# Side-chain variation in a minibinder against YqfC

The site on the bacterial sporulation protein YqfC poses a mixed chemical problem. Its strands and loops present hydrophobic side chains, backbone groups available for hydrogen bonding, and opposite charges close together. A binder must cover the nonpolar surface while compensating polar groups for the water they lose. Nothing was assayed: all structures and effects on binding were predicted by a model.

Target sequence: MERSGKREGLLEKTAEVFDLPGDVVAGLPRIELTGSRELRMENHKGILSYGGEEIHISGGKLVVKVRGSGLELRSMNASQLLITGVITAVELE

Starting binder sequence: EEEVEMSYYNLTDEQVKIFAKVFADFARRAGSMERAEEFIESFRRQLEEAGYEDVEEAIEELRRLVQ

Predicted structure:
Amino acid sequence: MERSGKREGLLEKTAEVFDLPGDVVAGLPRIELTGSRELRMENHKGILSYGGEEIHISGGKLVVKVRGSGLELRSMNASQLLITGVITAVELE
Amino acid sequence: EEEVEMSYYNLTDEQVKIFAKVFADFARRAGSMERAEEFIESFRRQLEEAGYEDVEEAIEELRRLVQ
Repeated sequence: MERSGKREGLLEKTAEVFDLPGDVVAGLPRIELTGSRELRMENHKGILSYGGEEIHISGGKLVVKVRGSGLELRSMNASQLLITGVITAVELE
Repeated sequence: EEEVEMSYYNLTDEQVKIFAKVFADFARRAGSMERAEEFIESFRRQLEEAGYEDVEEAIEELRRLVQ
């Protein structure tokens, strides 16, 4: 083990042979909340409804419903999106 | 700066209406008329690249939402 003993970006020495991807299962939706002000979603399947108090996003077999106020989509590409605002609930259906 | 890329496949009228609302938000936040027009042009270009047929109707809806 190196002197740093750190999990430095994970696995740059002894574990490089067995580096795990940051996403264990490719293709599944990944949702990350930063506080109550940002929601980032990876591997989305598109937006199903859009408004300042409620946004619905497909994750394929589930739907992510974001509730709040002042909700806005700030960026989106084929695999990632970012929503900001005052988030009060995130429901998975 | 923040950007939105629409799907190139199977844009339905409903999806276009959703993205018109999204792009309207970007245009209203743009801070200048010139920047707002850039978002409107991006919407147009992406609809055209996707082969959507009612592009001018979609642009009219976007502009109405911006007002």

The 67-residue binder initially paired its first strand with target Met76 and laid its first helix across target Ile47, Leu48, Tyr50 and Glu72 through Arg74. Each candidate carried binder mutations made on the current lead, the best design so far, and was compared with it.

## Candidate 1

Glu1 to Gly changed a terminal loop residue with no stable target contact. The mutation was predicted to be tolerated, and the current lead stayed. Glycine made no lasting contact either, which probably explains the indifference.

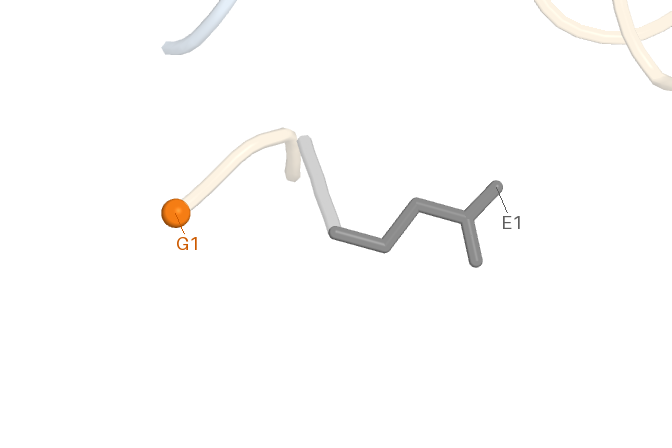
Glu1 to Gly is shown with the old binder laid onto the new pose, old side chain gray and new residue orange; target residues, blue in close-ups, are too distant to appear. Throughout, dashed lines are the polar contacts of just the one model drawn; the text counts only contacts that most of the models share.

## Candidate 2

Val4 to Trp in the strand accompanied Phe19 to Met and Arg29 to Tyr in the first helix. Val4 and Phe19 had rested on target Met76, while Arg29 had contacted target Arg74 and formed a salt bridge with target Glu72.

The candidate scored far below the current lead. It could not be placed reliably on the target, so strand crowding and loss of the salt bridge remain only possible causes.

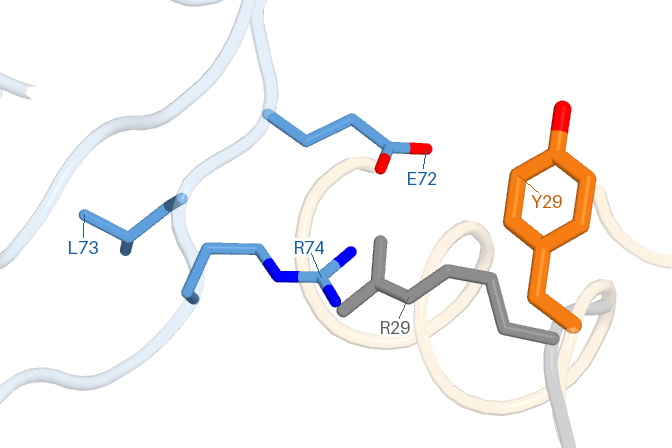
Arg29 to Tyr is overlaid on the earlier pose beside target Glu72, Leu73 and Arg74.

## Candidate 3

Lys21 to Val replaced a first-helix residue that lay against target Tyr50. It was predicted to impair binding and was dropped. No dependable pose emerged to explain why, although valine's short reach and low helix propensity may have contributed.

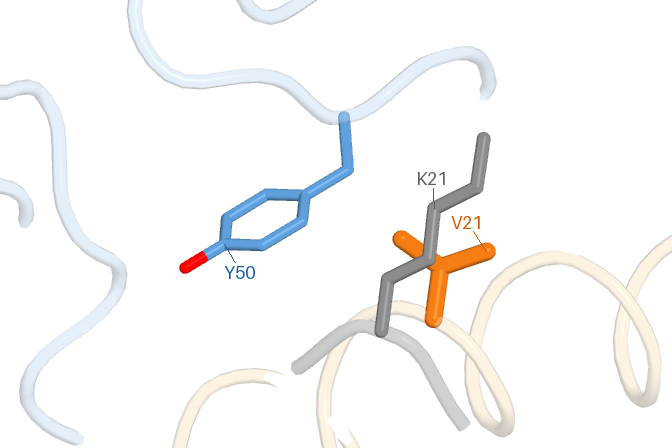
Lys21 to Val is shown with target Tyr50.

## Candidate 4

Glu5 to Arg altered the strand, and Asp25 to Glu and Phe26 to Leu the first helix. Glu5 had shared a backbone hydrogen bond with target Met76 and touched target Asn77. Asp25 had hydrogen-bonded to target Tyr50, and Phe26 had covered target Leu73 and Arg74.

This was a much poorer predicted binder and was set aside. Its placement was uncertain, and no single mutation could be blamed.

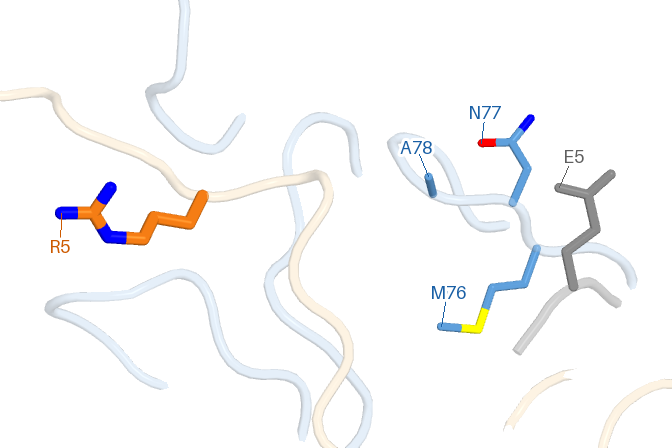
Glu5 to Arg is overlaid on the earlier pose beside target Met76, Asn77 and Ala78.

## Candidate 5

Lys21 to Ile and Asp25 to Arg changed two helix residues touching target Tyr50; Asp25 also sat near the like-charged target Glu72. The pair scored about level with the current lead and was not retained.

Ile21 kept the Tyr50 contact, and Arg25 hydrogen-bonded to the backbone of target Leu71. Binder Val4 and Ile18 gained packing, while binder Phe26 lost touch with target Arg74. These shifts may have cancelled out.

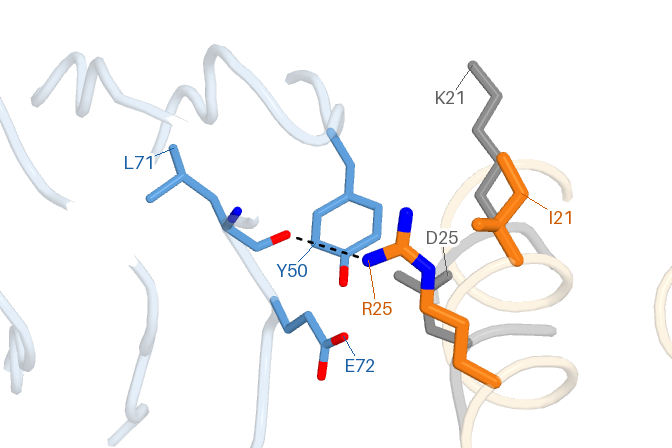
Asp25 to Arg and Lys21 to Ile appear with target Tyr50, Leu71 and Glu72.

## Candidate 6

Ile18 to Val and Phe19 to Tyr altered neighbours in the first helix. Ile18 had contacted target Ile47 and Leu48, and Phe19 target Met76. Together they were predicted to improve binding greatly, and the candidate became the current lead.

Val18 kept both contacts and added target Ser49. Tyr19 lay against target Met76 and Ile47, hydrogen-bonding to the latter's backbone. Binder Arg29 gained a hydrogen bond to the backbone of target Leu73, although binder Lys21 and Val22 lost some packing. Tyrosine plausibly suited this spot by satisfying a loop backbone group while preserving aromatic packing, but neither mutation was tested alone.

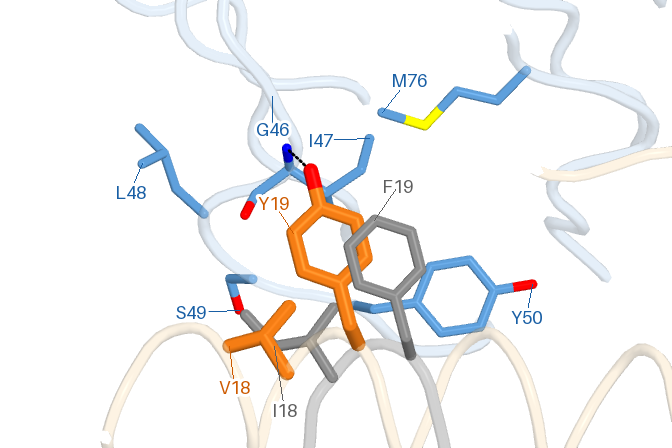
Ile18 to Val and Phe19 to Tyr appear with target Gly46 through Tyr50 and Met76.

## Candidate 7

Ser7 to Pro changed a loop residue that grazed target Lys45, Gly46 and Met76. It was predicted to be advantageous and was carried forward. Proline only brushed target Gly46 and Met76, so contacts did not explain the gain. Its ring may have stiffened the loop following the strand.

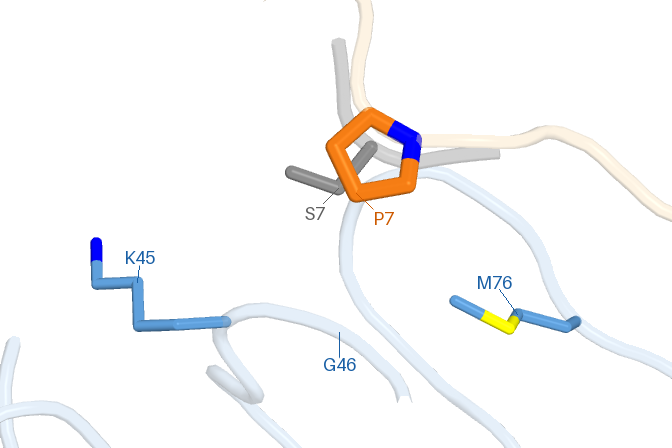
Ser7 to Pro is shown near target Lys45, Gly46 and Met76.

## Candidate 8

The strand mutations Val4 to Leu and Glu5 to Gln were combined with Arg29 to Gly in the helix. Val4 had lightly touched target Met76, and Glu5 had engaged target Met76 and Asn77. Arg29 had bonded to target Glu72 and the backbone of target Leu73.

The set was predicted to be severely damaging and was discarded. Leu4 met target Met76 and Gln5 preserved the old contacts, but Gly29 held nothing. Binder Glu2 lost its salt bridge to target Arg74, and binder Glu3 its backbone bond to target Met76. Removing arginine's polar links, with glycine also loosening the helix, is a likely but unisolated cause.

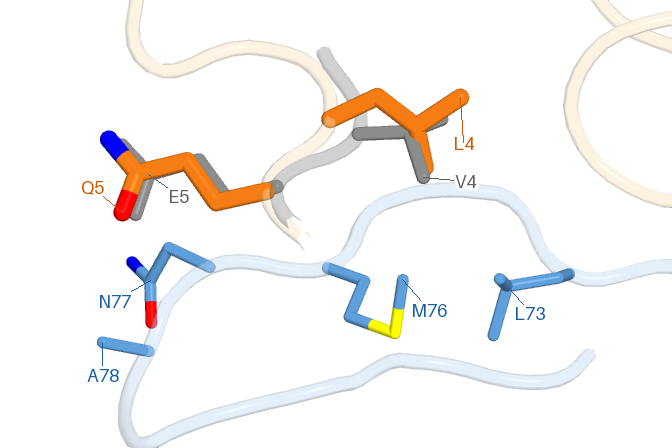
Glu5 to Gln and Val4 to Leu appear with target Leu73, Met76, Asn77 and Ala78.

## Candidate 9

Phe26 to Val and Arg29 to Tyr replaced helix residues that together engaged target Glu72, Leu73 and Arg74. The candidate scored far below the current lead, which stood.

Val26 only skimmed target Leu73, and Tyr29 scarcely reached target Glu72, although binder Val22 regained contact with Leu73. Reduced hydrophobic cover and the missing salt bridge could both have mattered.

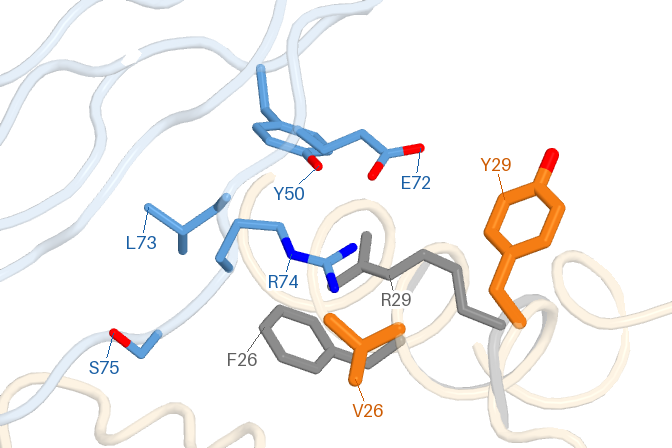
Arg29 to Tyr and Phe26 to Val appear with target Tyr50 and Glu72 through Ser75.

## Candidate 10

Glu2 to Leu, Glu3 to Asp and Glu5 to Arg changed the strand and the loop before it. Glu2 had formed a salt bridge with target Arg74, while Glu3 and Glu5 paired with the backbone of target Met76. The combination was predicted to be tolerated but was not adopted.

The salt bridge and position 5's contact with target Asn77 disappeared, and Asp3 touched target Ser75. Both backbone bonds survived, suggesting that strand pairing depended little on these side chains.

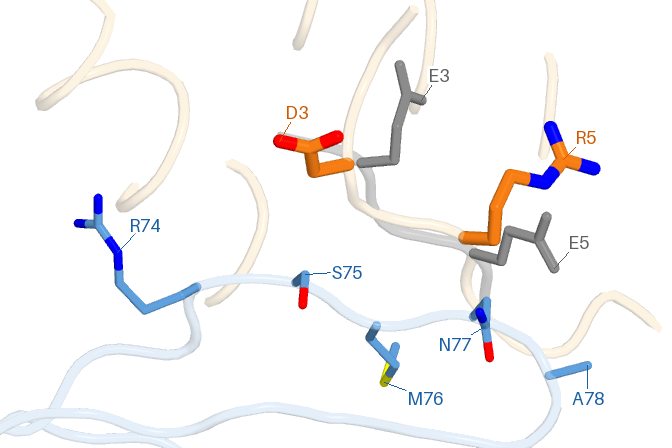
Glu3 to Asp and Glu5 to Arg are shown along target Arg74 through Ala78.

## Candidate 11

Glu1 to Gly, Glu3 to Tyr and Phe26 to Met spanned the terminus, strand and first helix. Glu1 had no steady partner, Glu3 paired with target Met76, and Phe26 rested on target Leu73 and Arg74. The result was a better predicted binder and became the current lead.

Tyr3 made backbone hydrogen bonds with target Arg74 and Met76 and lay across target Ser75, Met76 and Asn77. Binder Val4 gained packing against target Leu73 and Met76. Gly1 remained free, and Met26 only grazed Leu73. Fuller strand pairing with aromatic cover is the likeliest reason, though Tyr3 was not tested separately.

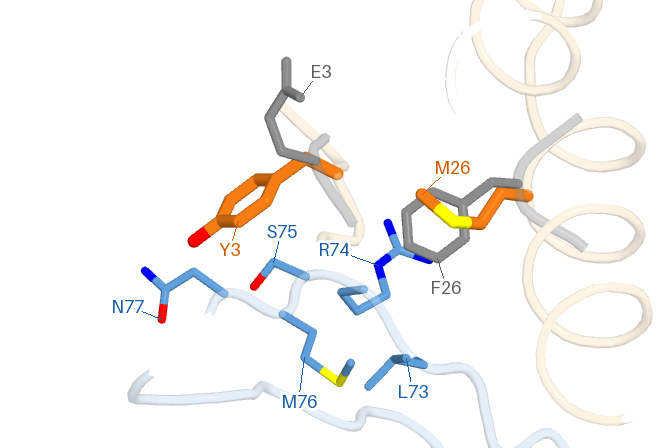
Glu3 to Tyr and Phe26 to Met are shown along target Leu73 through Asn77.

## Candidate 12

Pro7 to Val changed a loop residue now lacking stable contacts, and Lys21 to Met a helix residue just touching target Tyr50. Predicted binding was essentially unchanged, and neither was kept.

Val7 reached target His44, Lys45 and Gly46, Met21 settled on target Tyr50, and binder Gln15 bonded to the backbone of target Ile47. Binder Val4 lost its packing, perhaps offsetting those gains.

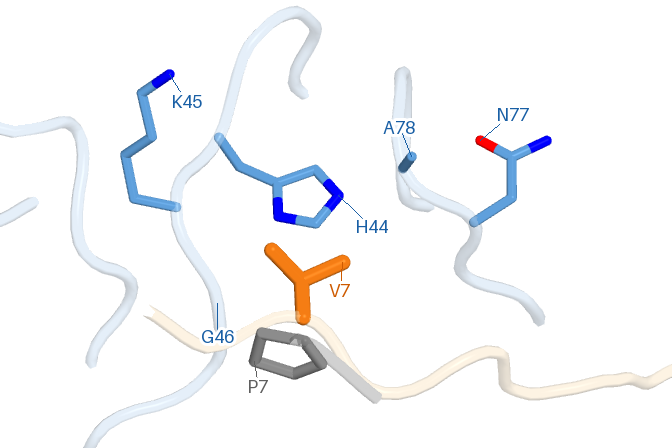
Pro7 to Val is shown, with the old binder laid onto the new pose, near target His44 through Gly46, Asn77 and Ala78.

## Candidate 13

Asp25 to Ser replaced the helix residue that hydrogen-bonded to target Tyr50 near target Glu72. It scored alongside the current lead without displacing it. Serine still touched Tyr50 but bonded to Glu72 instead, apparently an even exchange despite the relief of like charges.

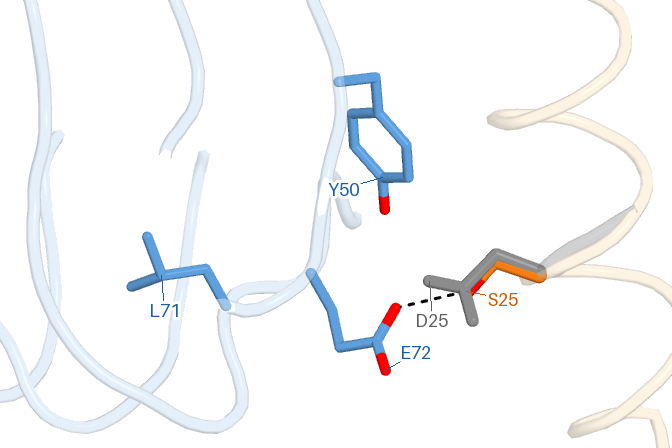
Asp25 to Ser appears with target Tyr50, Leu71 and Glu72.

## Candidate 14

Tyr8 to Met in a loop, Val22 to Ile in the first helix and Leu62 to Ala in the third came together. Only Val22 had steady contacts, with target Tyr50 and Leu73. The set was predicted to be neutral and was not carried forward. Ile22 additionally reached target Ile47, while Met8 and Ala62 stayed off the interface, probably limiting their influence.

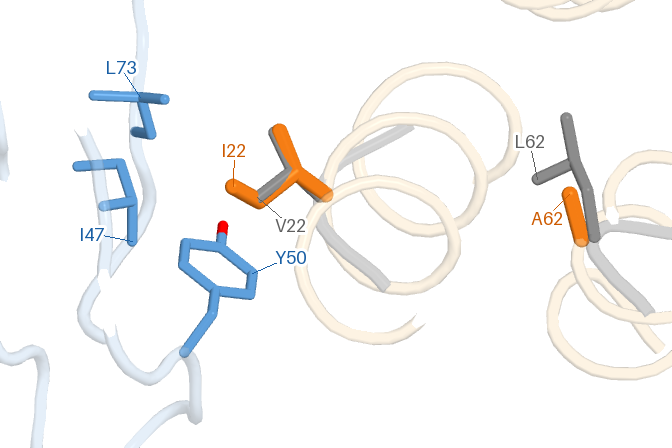
Val22 to Ile and Leu62 to Ala are shown with target Ile47, Tyr50 and Leu73.

## Candidate 15

Val22 to Ile alone changed the helix position facing target Tyr50 and Leu73. It was predicted to be tolerated, leaving the current lead in place. The contact with target Ile47 recurred, suggesting that valine already covered this patch adequately.

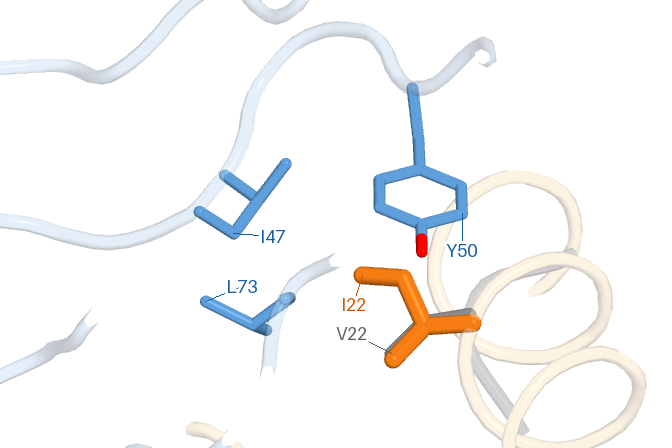
Val22 to Ile appears with target Ile47, Tyr50 and Leu73.

## Candidate 16

Asp25 to Trp exchanged the helix's hydrogen-bonding partner for target Tyr50. It was predicted to impair binding sharply and was rejected. Tryptophan touched Tyr50 without a hydrogen bond, and binder Arg29 lost its bond to the backbone of target Leu73. Whereas serine and arginine had found other polar partners, the rigid indole found none and may have displaced Arg29.

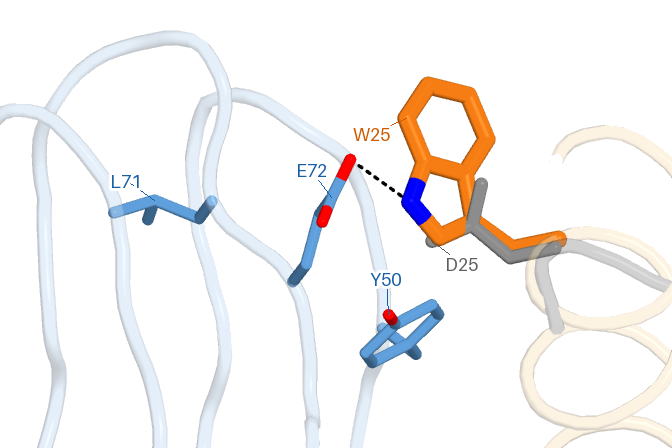
Asp25 to Trp appears with target Tyr50, Leu71 and Glu72.

## The final design and the target's preferences

Candidate 11 was the best overall and scored far above the start. It carried Glu1 to Gly, Glu3 to Tyr, Ser7 to Pro, Ile18 to Val, Phe19 to Tyr and Phe26 to Met.

Final binder sequence: GEYVEMPYYNLTDEQVKVYAKVFADMARRAGSMERAEEFIESFRRQLEEAGYEDVEEAIEELRRLVQ

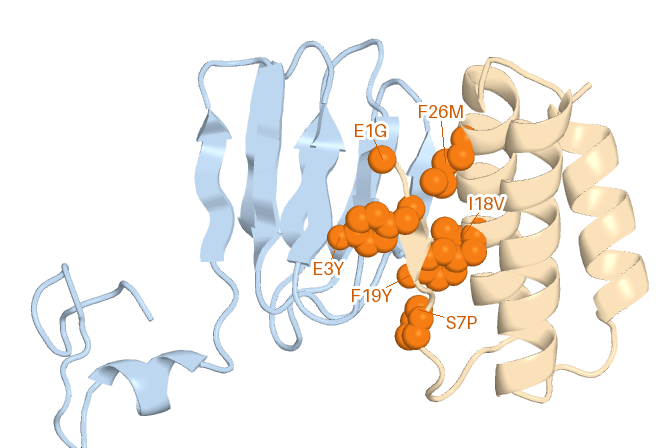
The final complex shows the target in pale blue and the binder in pale orange, with side chains that differ from the start as orange spheres.

The predictions favored a binder strand, positions 3 to 5, paired with the backbone of target Arg74 and Met76, with tyrosine at 3, valine at 4 and proline following at 7. Along the helix, they favored modest aliphatic side chains at 18 and 22, covering target Ile47 through Tyr50 and Leu73, and tyrosine at 19 reaching the backbone of target Ile47. They also favored a hydrogen-bonding residue such as aspartate or serine at binder position 25, and arginine at 29 opposite target Glu72.

Binder positions 1, 2 and 5 appeared permissive, and 26 accepted phenylalanine or methionine. The predictions argued against tryptophan at 25 and valine at 21. Replacing Arg29, or putting valine or leucine at 26, also looked unfavorable, although those mutations were seen only in combinations.